# Designing a minibinder against an Acinetobacter monooxygenase

A leucine, the first of three in a row at the end of a helix, sits at the centre of this site on the antibiotic biosynthesis monooxygenase from Acinetobacter. Facing it is a helical minibinder of 72 residues. All structures and outcomes here are model predictions, so experiments might show something different.

Target: MFIAIYRFKIHVGMEADFIRAWKVRTEGIYLLLGSLGSRLHKETKTDDYIGYAQWPTQEIWENTQFNLLNSDTYPDYKKAGEMMKKTIKHSETILELEVEADYLHKFPFAFI

Starting binder: NNSLLSLIVEMMYIAEAYAQQGDEDAKEALEEAEKVRQKIIKSKDKEERMRLLQEMKRIFEDFLARLAERLQ

The two are predicted to dock like this:
């Protein structure tokens, strides 16, 4: 399993728009492009957001045609992509990882 | 509006919650939906992708209908 980690710097006052756009965009990436889902994090000691995305392999992630979600066939995904572009001041892929071992429990929020 | 795709994802979250509790109908729906999702990912035809999305919708609707019967 491959993991991509992104850093996002968001224009002041556009954070809620970015978070909503992320939710819509990640659904399309899962359904149409074959990701395994994502998690969006607020970094606790900065103003930055950290995106965590899971993919079956690095090759699948590298060769993904993200522009499929920018087509008029998927207007809500296209709008979300446009909104993400407007809200992002800077973005960077900061880590590209292969899962070496996985010790996460499957139900971390069942009792929280 | 994007009601088809959002509806599929909302139904999928419900099925995932039930599958985590051991619901076998939910597990079956998720397994069948994953086979369809793999076909969507590999498809190069817009109309085929739409047909496959409608199939995924039916899979989850059938699960939710069975669930509703069990809760009566």
């Amino acid at each position: 399993m491959f993991i991509a980690i992104y850093r996002f710097k968001i224009h002041v006052g556009m954070e809620a728009d970015f978070i909503r756009a992320w939710k819509v965009r990640t659904e399309g990436i899962y359904l149409l492009l074959g990701s395994l889902g994502s998690r969006l994090h607020k970094e606790t000691k900065t103003d930055d957001y950290i995106g965590y995305a899971q993919w079956p392999t690095q090759e699948i992630w590298e060769n993904t045609q993200f522009n499929l979600l920018n087509s008029d066939t998927y207007p809500d995904y296209k709008k979300a992509g446009e909104m993400m572009k407007k809200t992002i001041k800077h973005s960077e892929t900061i880590l590209e990882l292969e899962v070496e071992a996985d010790y996460l429990h499957k139900f971390p929020f069942a009792f929280i | 509006n994007n009601s088809l795709l959002s509806l599929i994802v909302e139904m999928m979250y419900i099925a995932e919650a039930y599958a985590q509790q051991g619901d076998e109908d939910a597990k079956e729906a998720l397994e069948e939906a994953e086979k369809v999702r793999q076909k969507i990912i590999k498809s190069k035809d817009k109309e085929e992708r739409m047909r496959l999305l409608q199939e995924m919708k039916r899979i989850f609707e059938d699960f939710l209908a069975r669930l509703a019967e069990r809760l009566q």

Each variant is built on the best design so far, the incumbent, and compared with it. Residues belong to the binder unless marked as the target's.

## 1. V9M + I41E

V9 on helix 1 rests against target E27 and L31, and I41 on helix 2 against target L33 and G34. With V9M + I41E, the predicted complex holds about as before, so the starting design stays.

Methionine additionally reaches target Y30, glutamate keeps isoleucine's neighbours, and Y13 gains a hydrogen bond to target E27. The contacts don't explain why these additions bring no net benefit.

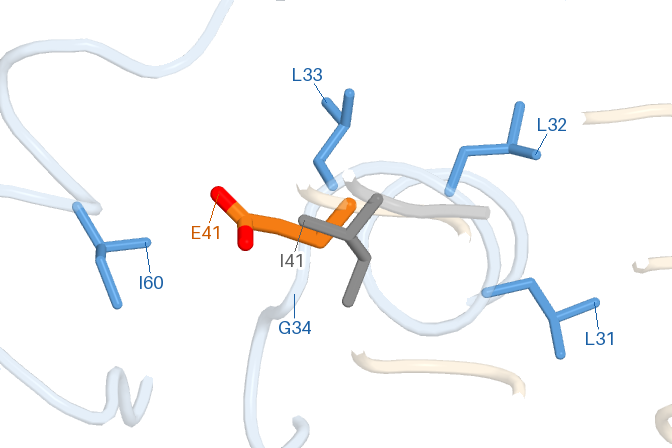
I41E beside target L31, L32, L33 and G34, with the old side chain gray, the new one orange and target residues blue. Each close-up shows one of several predicted models, with close polar atoms joined by dashes; only those that persist from model to model count as bonds in the text.

## 2. N2K + L5F + V9M

N2, in the opening loop, touches target D76. On helix 1, L5 meets target Y74 and Y77, and V9 meets target E27 and L31. These substitutions yield a tighter predicted binder, which becomes the incumbent.

F5 keeps both tyrosines and extends to target E27, G28, L31 and L32. M9 adds target Y30, K2 has no lasting partner, and S6 gains a hydrogen bond to target K23. The aromatic ring plausibly fills this hydrophobic patch better than leucine, though its contribution isn't isolated.

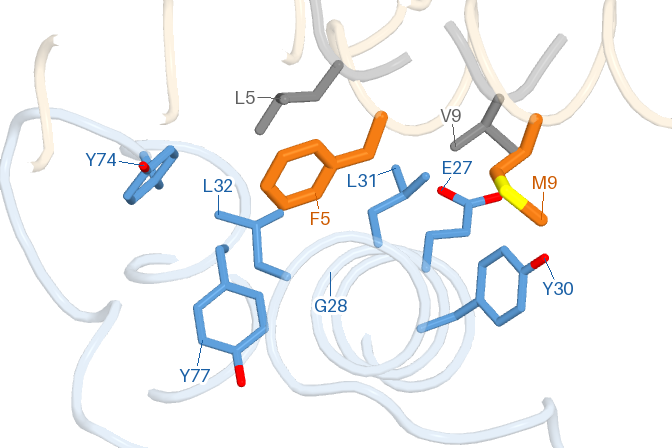
L5F + V9M among target E27, Y30, L31, L32, Y74 and Y77.

## 3. A19Q + I41R + K46Y

A19 on helix 1 has no regular partner, I41 touches target G34, and K46 on helix 3 grazes target T73 and Y74. This variant is predicted to bind worse and is dropped.

The binder sits differently, with R41 hydrogen-bonded to the backbone of target L36, Y46 against target L31, L32 and T73, and Q19 brushing target P108. These new contacts may come at the expense of a better overall fit.

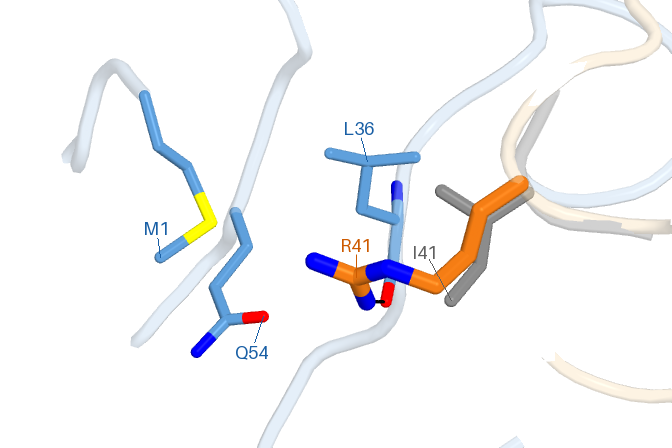
I41R near target M1, L36 and Q54, with the old binder laid onto the new pose.

## 4. M9V + A19K + R49F

M9 covers target E27, Y30 and L31, while A19 is free of the target. R49 on helix 3 leans on target L32 and hydrogen-bonds to target Y74. Note that this combination is expected to weaken the complex greatly, so the incumbent stands.

The binder can no longer be placed reliably. Since the starting design accommodates V9, suspicion falls more on R49F, which removes a hydrogen-bond donor, though A19K isn't cleared.

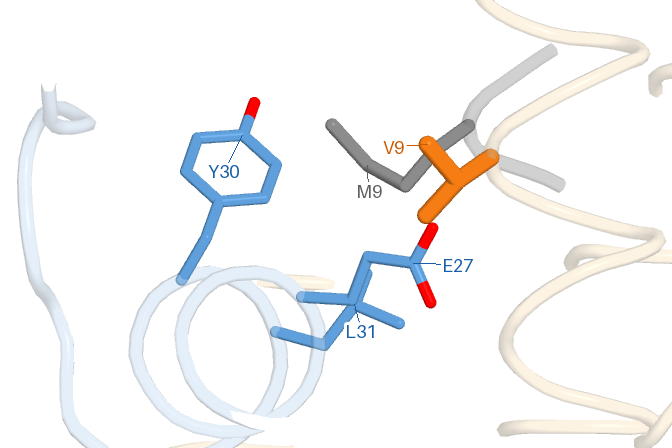
M9V beside target E27, Y30 and L31.

## 5. S6H + K46I

S6 on helix 1 hydrogen-bonds to target K23 and E27, and K46 skims target T73 and Y74. In terms of predicted binding, S6H + K46I makes the binder inferior to the incumbent.

H6 retains the bond to target E27 but not to target K23, while I46 rests on target T73. The lost bond could be the cost, as could a nonpolar side chain beside the target's hydroxyl groups.

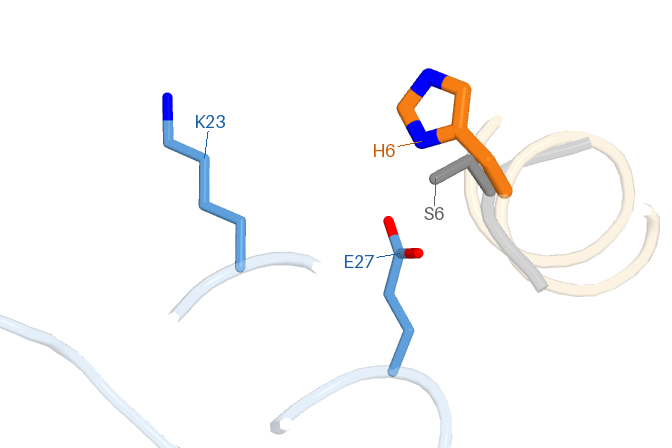
S6H beside target K23 and E27.

## 6. M12G + M50H

M12 on helix 1 lies against target Y30, and M50 on helix 3 against target Y74. Owing to M12G + M50H, the modelled complex weakens, and neither is kept.

Neither replacement maintains contact, and F5 loses touch with target E27. Methionine's flexible chain suits aromatic faces, so the lost packing is a likely cause. Glycine may also loosen helix 1.

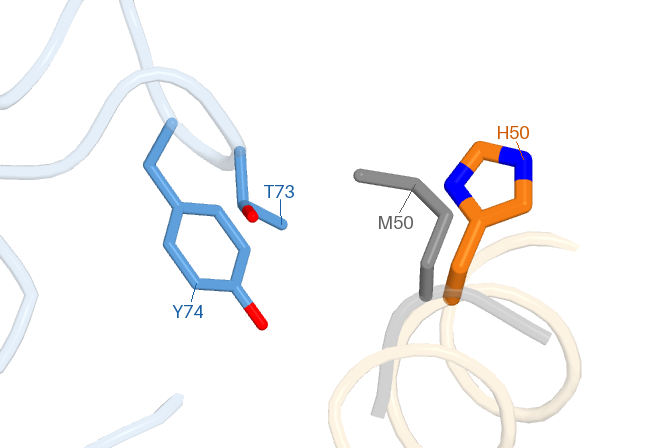
M50H beside target T73 and Y74.

## 7. S6V + L53I

S6 bonds to target K23 and E27, while L53 on helix 3 sits against target L31 and L32. Applied to this binder, S6V + L53I yields looser predicted binding and is set aside.

V6 only brushes target D76, I53 keeps just target L32, and F5 loses that same leucine. New hydrogen bonds from S3 to target D76 and from Y13 to target E27 apparently cannot offset the missing hydroxyl or the poorer leucine packing.

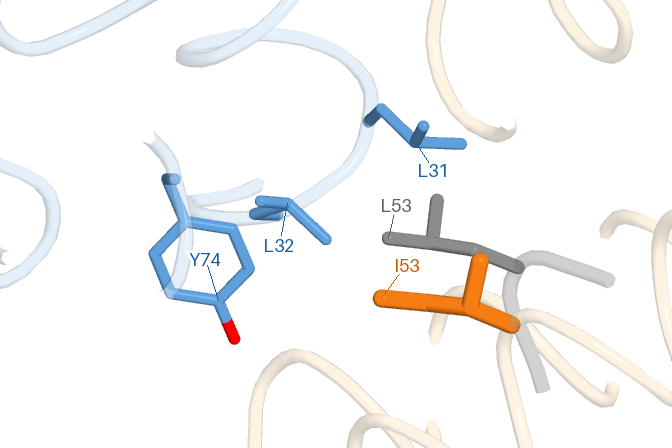
L53I beside target L31, L32 and Y74.

## 8. F5A + M9F

F5 spans target E27, G28, L31, L32, Y74 and Y77, and M9 covers target E27, Y30 and L31. The F5A + M9F variant is computed to bind worse, leaving the incumbent in place.

A5 reaches only target Y77, while F9 merely inherits methionine's partners. A ring one helical turn along seems unable to replace the one removed from position 5.

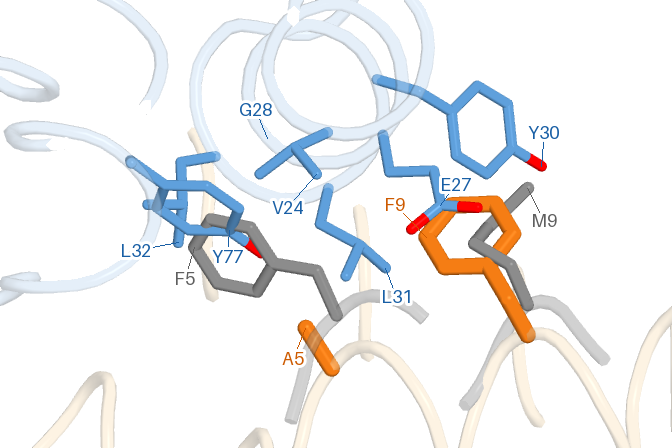
F5A + M9F among target E27, G28, Y30, L31, L32 and Y77.

## 9. F5Y + S6Y + R37M

F5 occupies the hydrophobic patch, and S6 bonds to target K23 and E27. R37 on helix 2 lies along target Y30 and L31 and hydrogen-bonds to the backbone of target Y30 and S35. These substitutions are expected to weaken the complex severely and are discarded.

No dependable binding arrangement emerges. Methionine cannot reproduce arginine's backbone bonds, but crowding by either new tyrosine could also contribute.

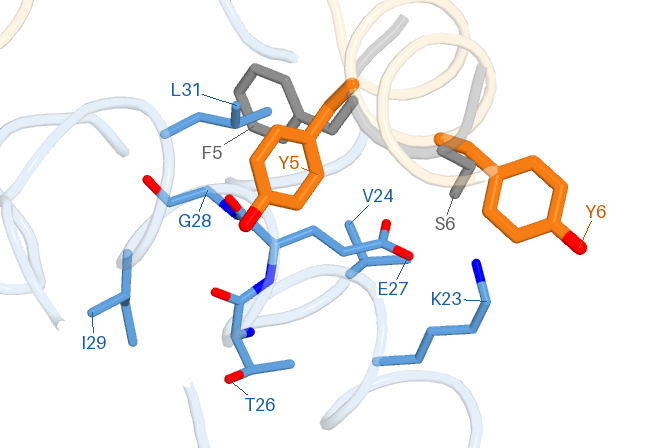
F5Y + S6Y near target K23, E27, G28 and L31, with the variant laid onto the earlier design's pose.

## 10. S3Y + M12Y + R37I

Loop residue S3 touches target D76, M12 touches target Y30, and R37 holds the backbone of target Y30 and S35. In predicted binding, this set leaves the binder far inferior to the incumbent.

Its position on the target is uncertain, so new contacts can't be read. Isoleucine has no side-chain donor, which again points to the loss of R37, although the tyrosines confound the comparison.

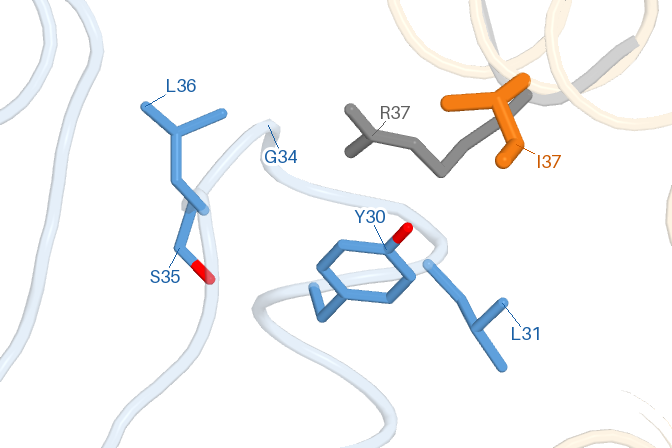
R37I near target Y30, L31, G34 and S35, with the variant laid onto the earlier design's pose.

## 11. G22P + R37S + R49K

G22 sits in a loop without a target partner. R37 bonds to the target backbone, and R49 engages target L32 and Y74. Owing to these substitutions, the computed complex weakens sharply, and none is retained.

Again there is no trustworthy placement. Serine is polar but probably too short to bridge target Y30 and S35. Proline may also distort the loop, and lysine may imitate R49 poorly.

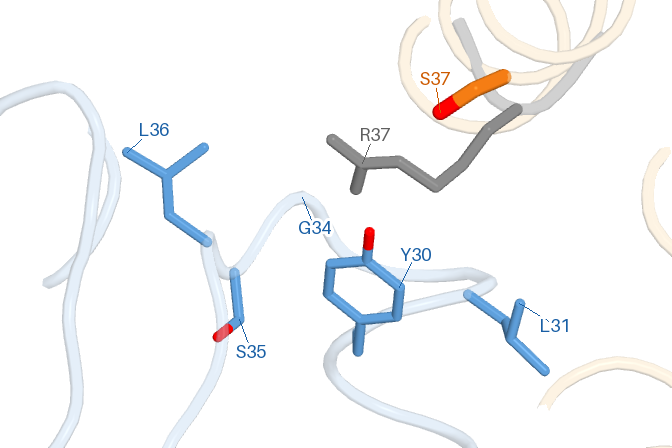
R37S beside target Y30, L31, G34, S35 and L36.

## 12. Q20A + K46D

Q20 on helix 1 contacts target F107 and F109, while K46 only grazes target T73 and Y74. Q20A + K46D yields a tighter predicted binder, and both carry forward.

D46 nestles against target T73 and Y74 and hydrogen-bonds to both, A20 lets go of the target, and I41 picks up target L33. A short carboxylate is a good acceptor for hydroxyl groups, which may explain the gain, though Q20A could share the credit.

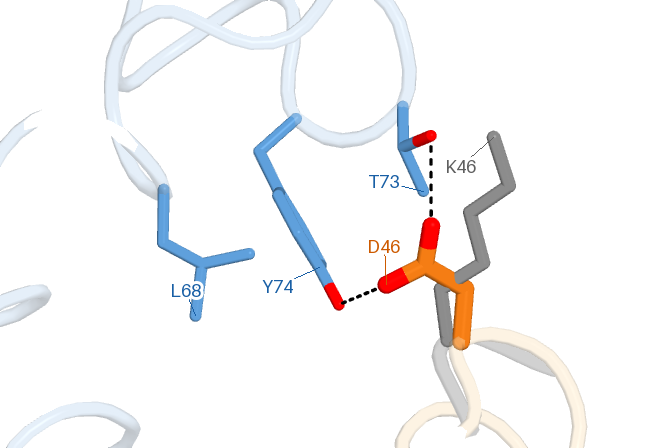
K46D beside target L68, T73 and Y74.

## 13. E16I + A17W + I40W

E16 and A17 on helix 1 make no sustained target contact, while I40 on helix 2 meets target L32. This variant is predicted to bind much worse and is dropped.

The modelling settles on no reliable complex. Tryptophan may be too bulky beside target L32, or the helix 1 changes may disturb the binder's own fold.

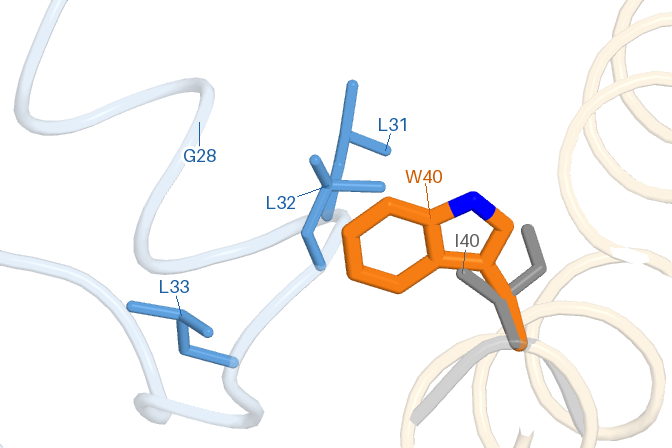
I40W near target G28, L31, L32 and L33, with the variant laid onto the earlier design's pose.

## 14. I40F + L53I

I40 rests on target L32, which L53 now touches only lightly. Note that I40F + L53I is expected to weaken the complex greatly, so the incumbent remains.

F40 reaches beyond target L32 to target L68, L69 and Y74, and I53 meets target L32 and Y74. However, R37 loses its bond and packing with target Y30, and M9 loses target L31. The larger ring may lever the interface out of register, although L53I also appears in unfavorable variant 7.

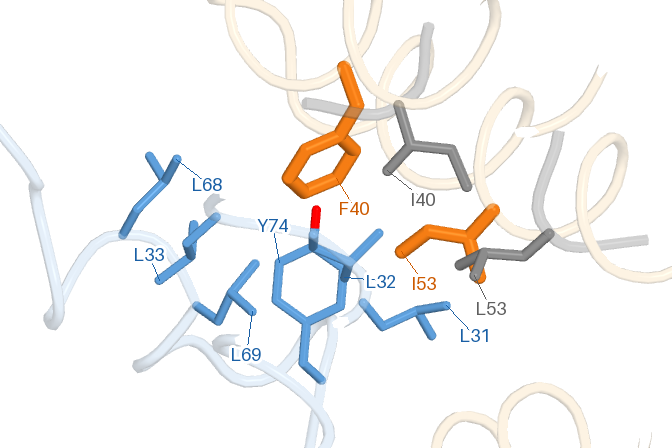
I40F + L53I among target L31, L32, L33, L68, L69 and Y74.

## 15. M9N + Y13K + A17R

Along helix 1, M9 covers target E27, Y30 and L31, Y13 hydrogen-bonds to target E27, and A17 has no partner. For modelled binding, these substitutions make the binder far inferior to the incumbent.

N9 bonds to target E27 but abandons target Y30 and L31, and neither K13 nor R17 engages the target. The new polar contact probably cannot repay the lost hydrophobic cover and tyrosine bond.

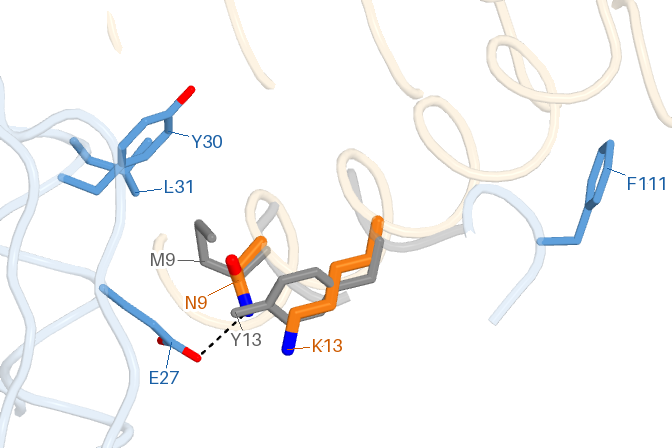
M9N + Y13K near target E27, Y30, L31 and F111.

## 16. S6T + E31Q + D45S

In the current incumbent, S6 on helix 1, E31 on helix 2 and loop residue D45 all lack persistent target contacts. Owing to S6T + E31Q + D45S, the predicted complex strengthens, and this variant becomes the incumbent.

The replacements make no lasting contact either, so the interface doesn't explain the gain. Reduced negative charge, particularly next to D46, is one untested possibility.

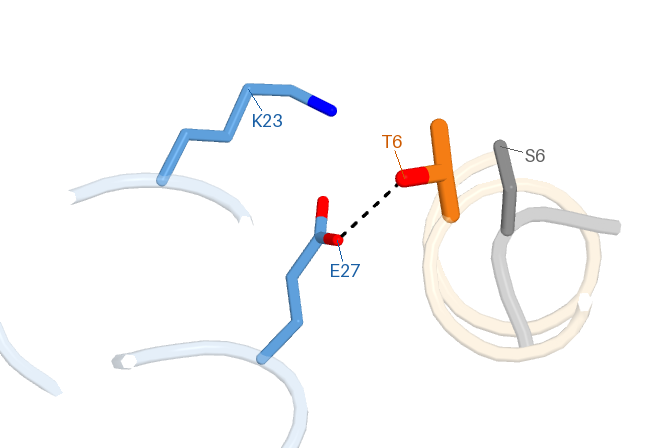
S6T near target K23 and E27.

## What this target wants from a binder

Variant 16 is the overall best and is predicted to bind far better than the start. It carries N2K + L5F + S6T + V9M + Q20A + E31Q + D45S + K46D, and its interface is modelled with confidence.

Final binder: NKSLFTLIMEMMYIAEAYAAQGDEDAKEALQEAEKVRQKIIKSKSDEERMRLLQEMKRIFEDFLARLAERLQ

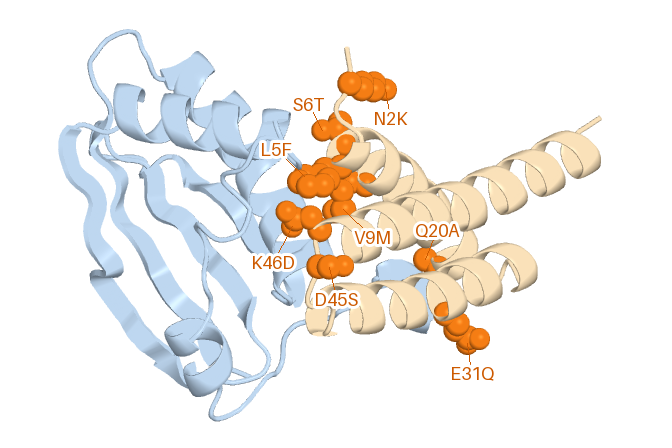
The final complex, with the target pale blue, the binder pale orange and side chains that differ from the start as orange spheres.

The predictions favor hydrophobic cover over the target's leucines and tyrosines. That means phenylalanine at position 5 against target Y74 and Y77, methionine at 9 against target E27 and L31, and methionine at 12 on target Y30. Medium-sized nonpolar side chains complete the surface: I8 and M56 on target L31, I40 and L53 on target L32, I41 on target L33 and G34, and M50 on target T73.

They also favor polar anchors around that patch: arginine at 37 for the backbone of target Y30 and S35, and aspartate at 46 for target T73 and Y74. R49, which ends up against target L68, looks worth keeping too.

They disfavor replacing either arginine, putting an aromatic ring at 40, stripping the side chain from 5 or 12, and making 9 short and polar. Because every variant combines substitutions, these preferences are inferences, firmest where several variants agree, as at R37.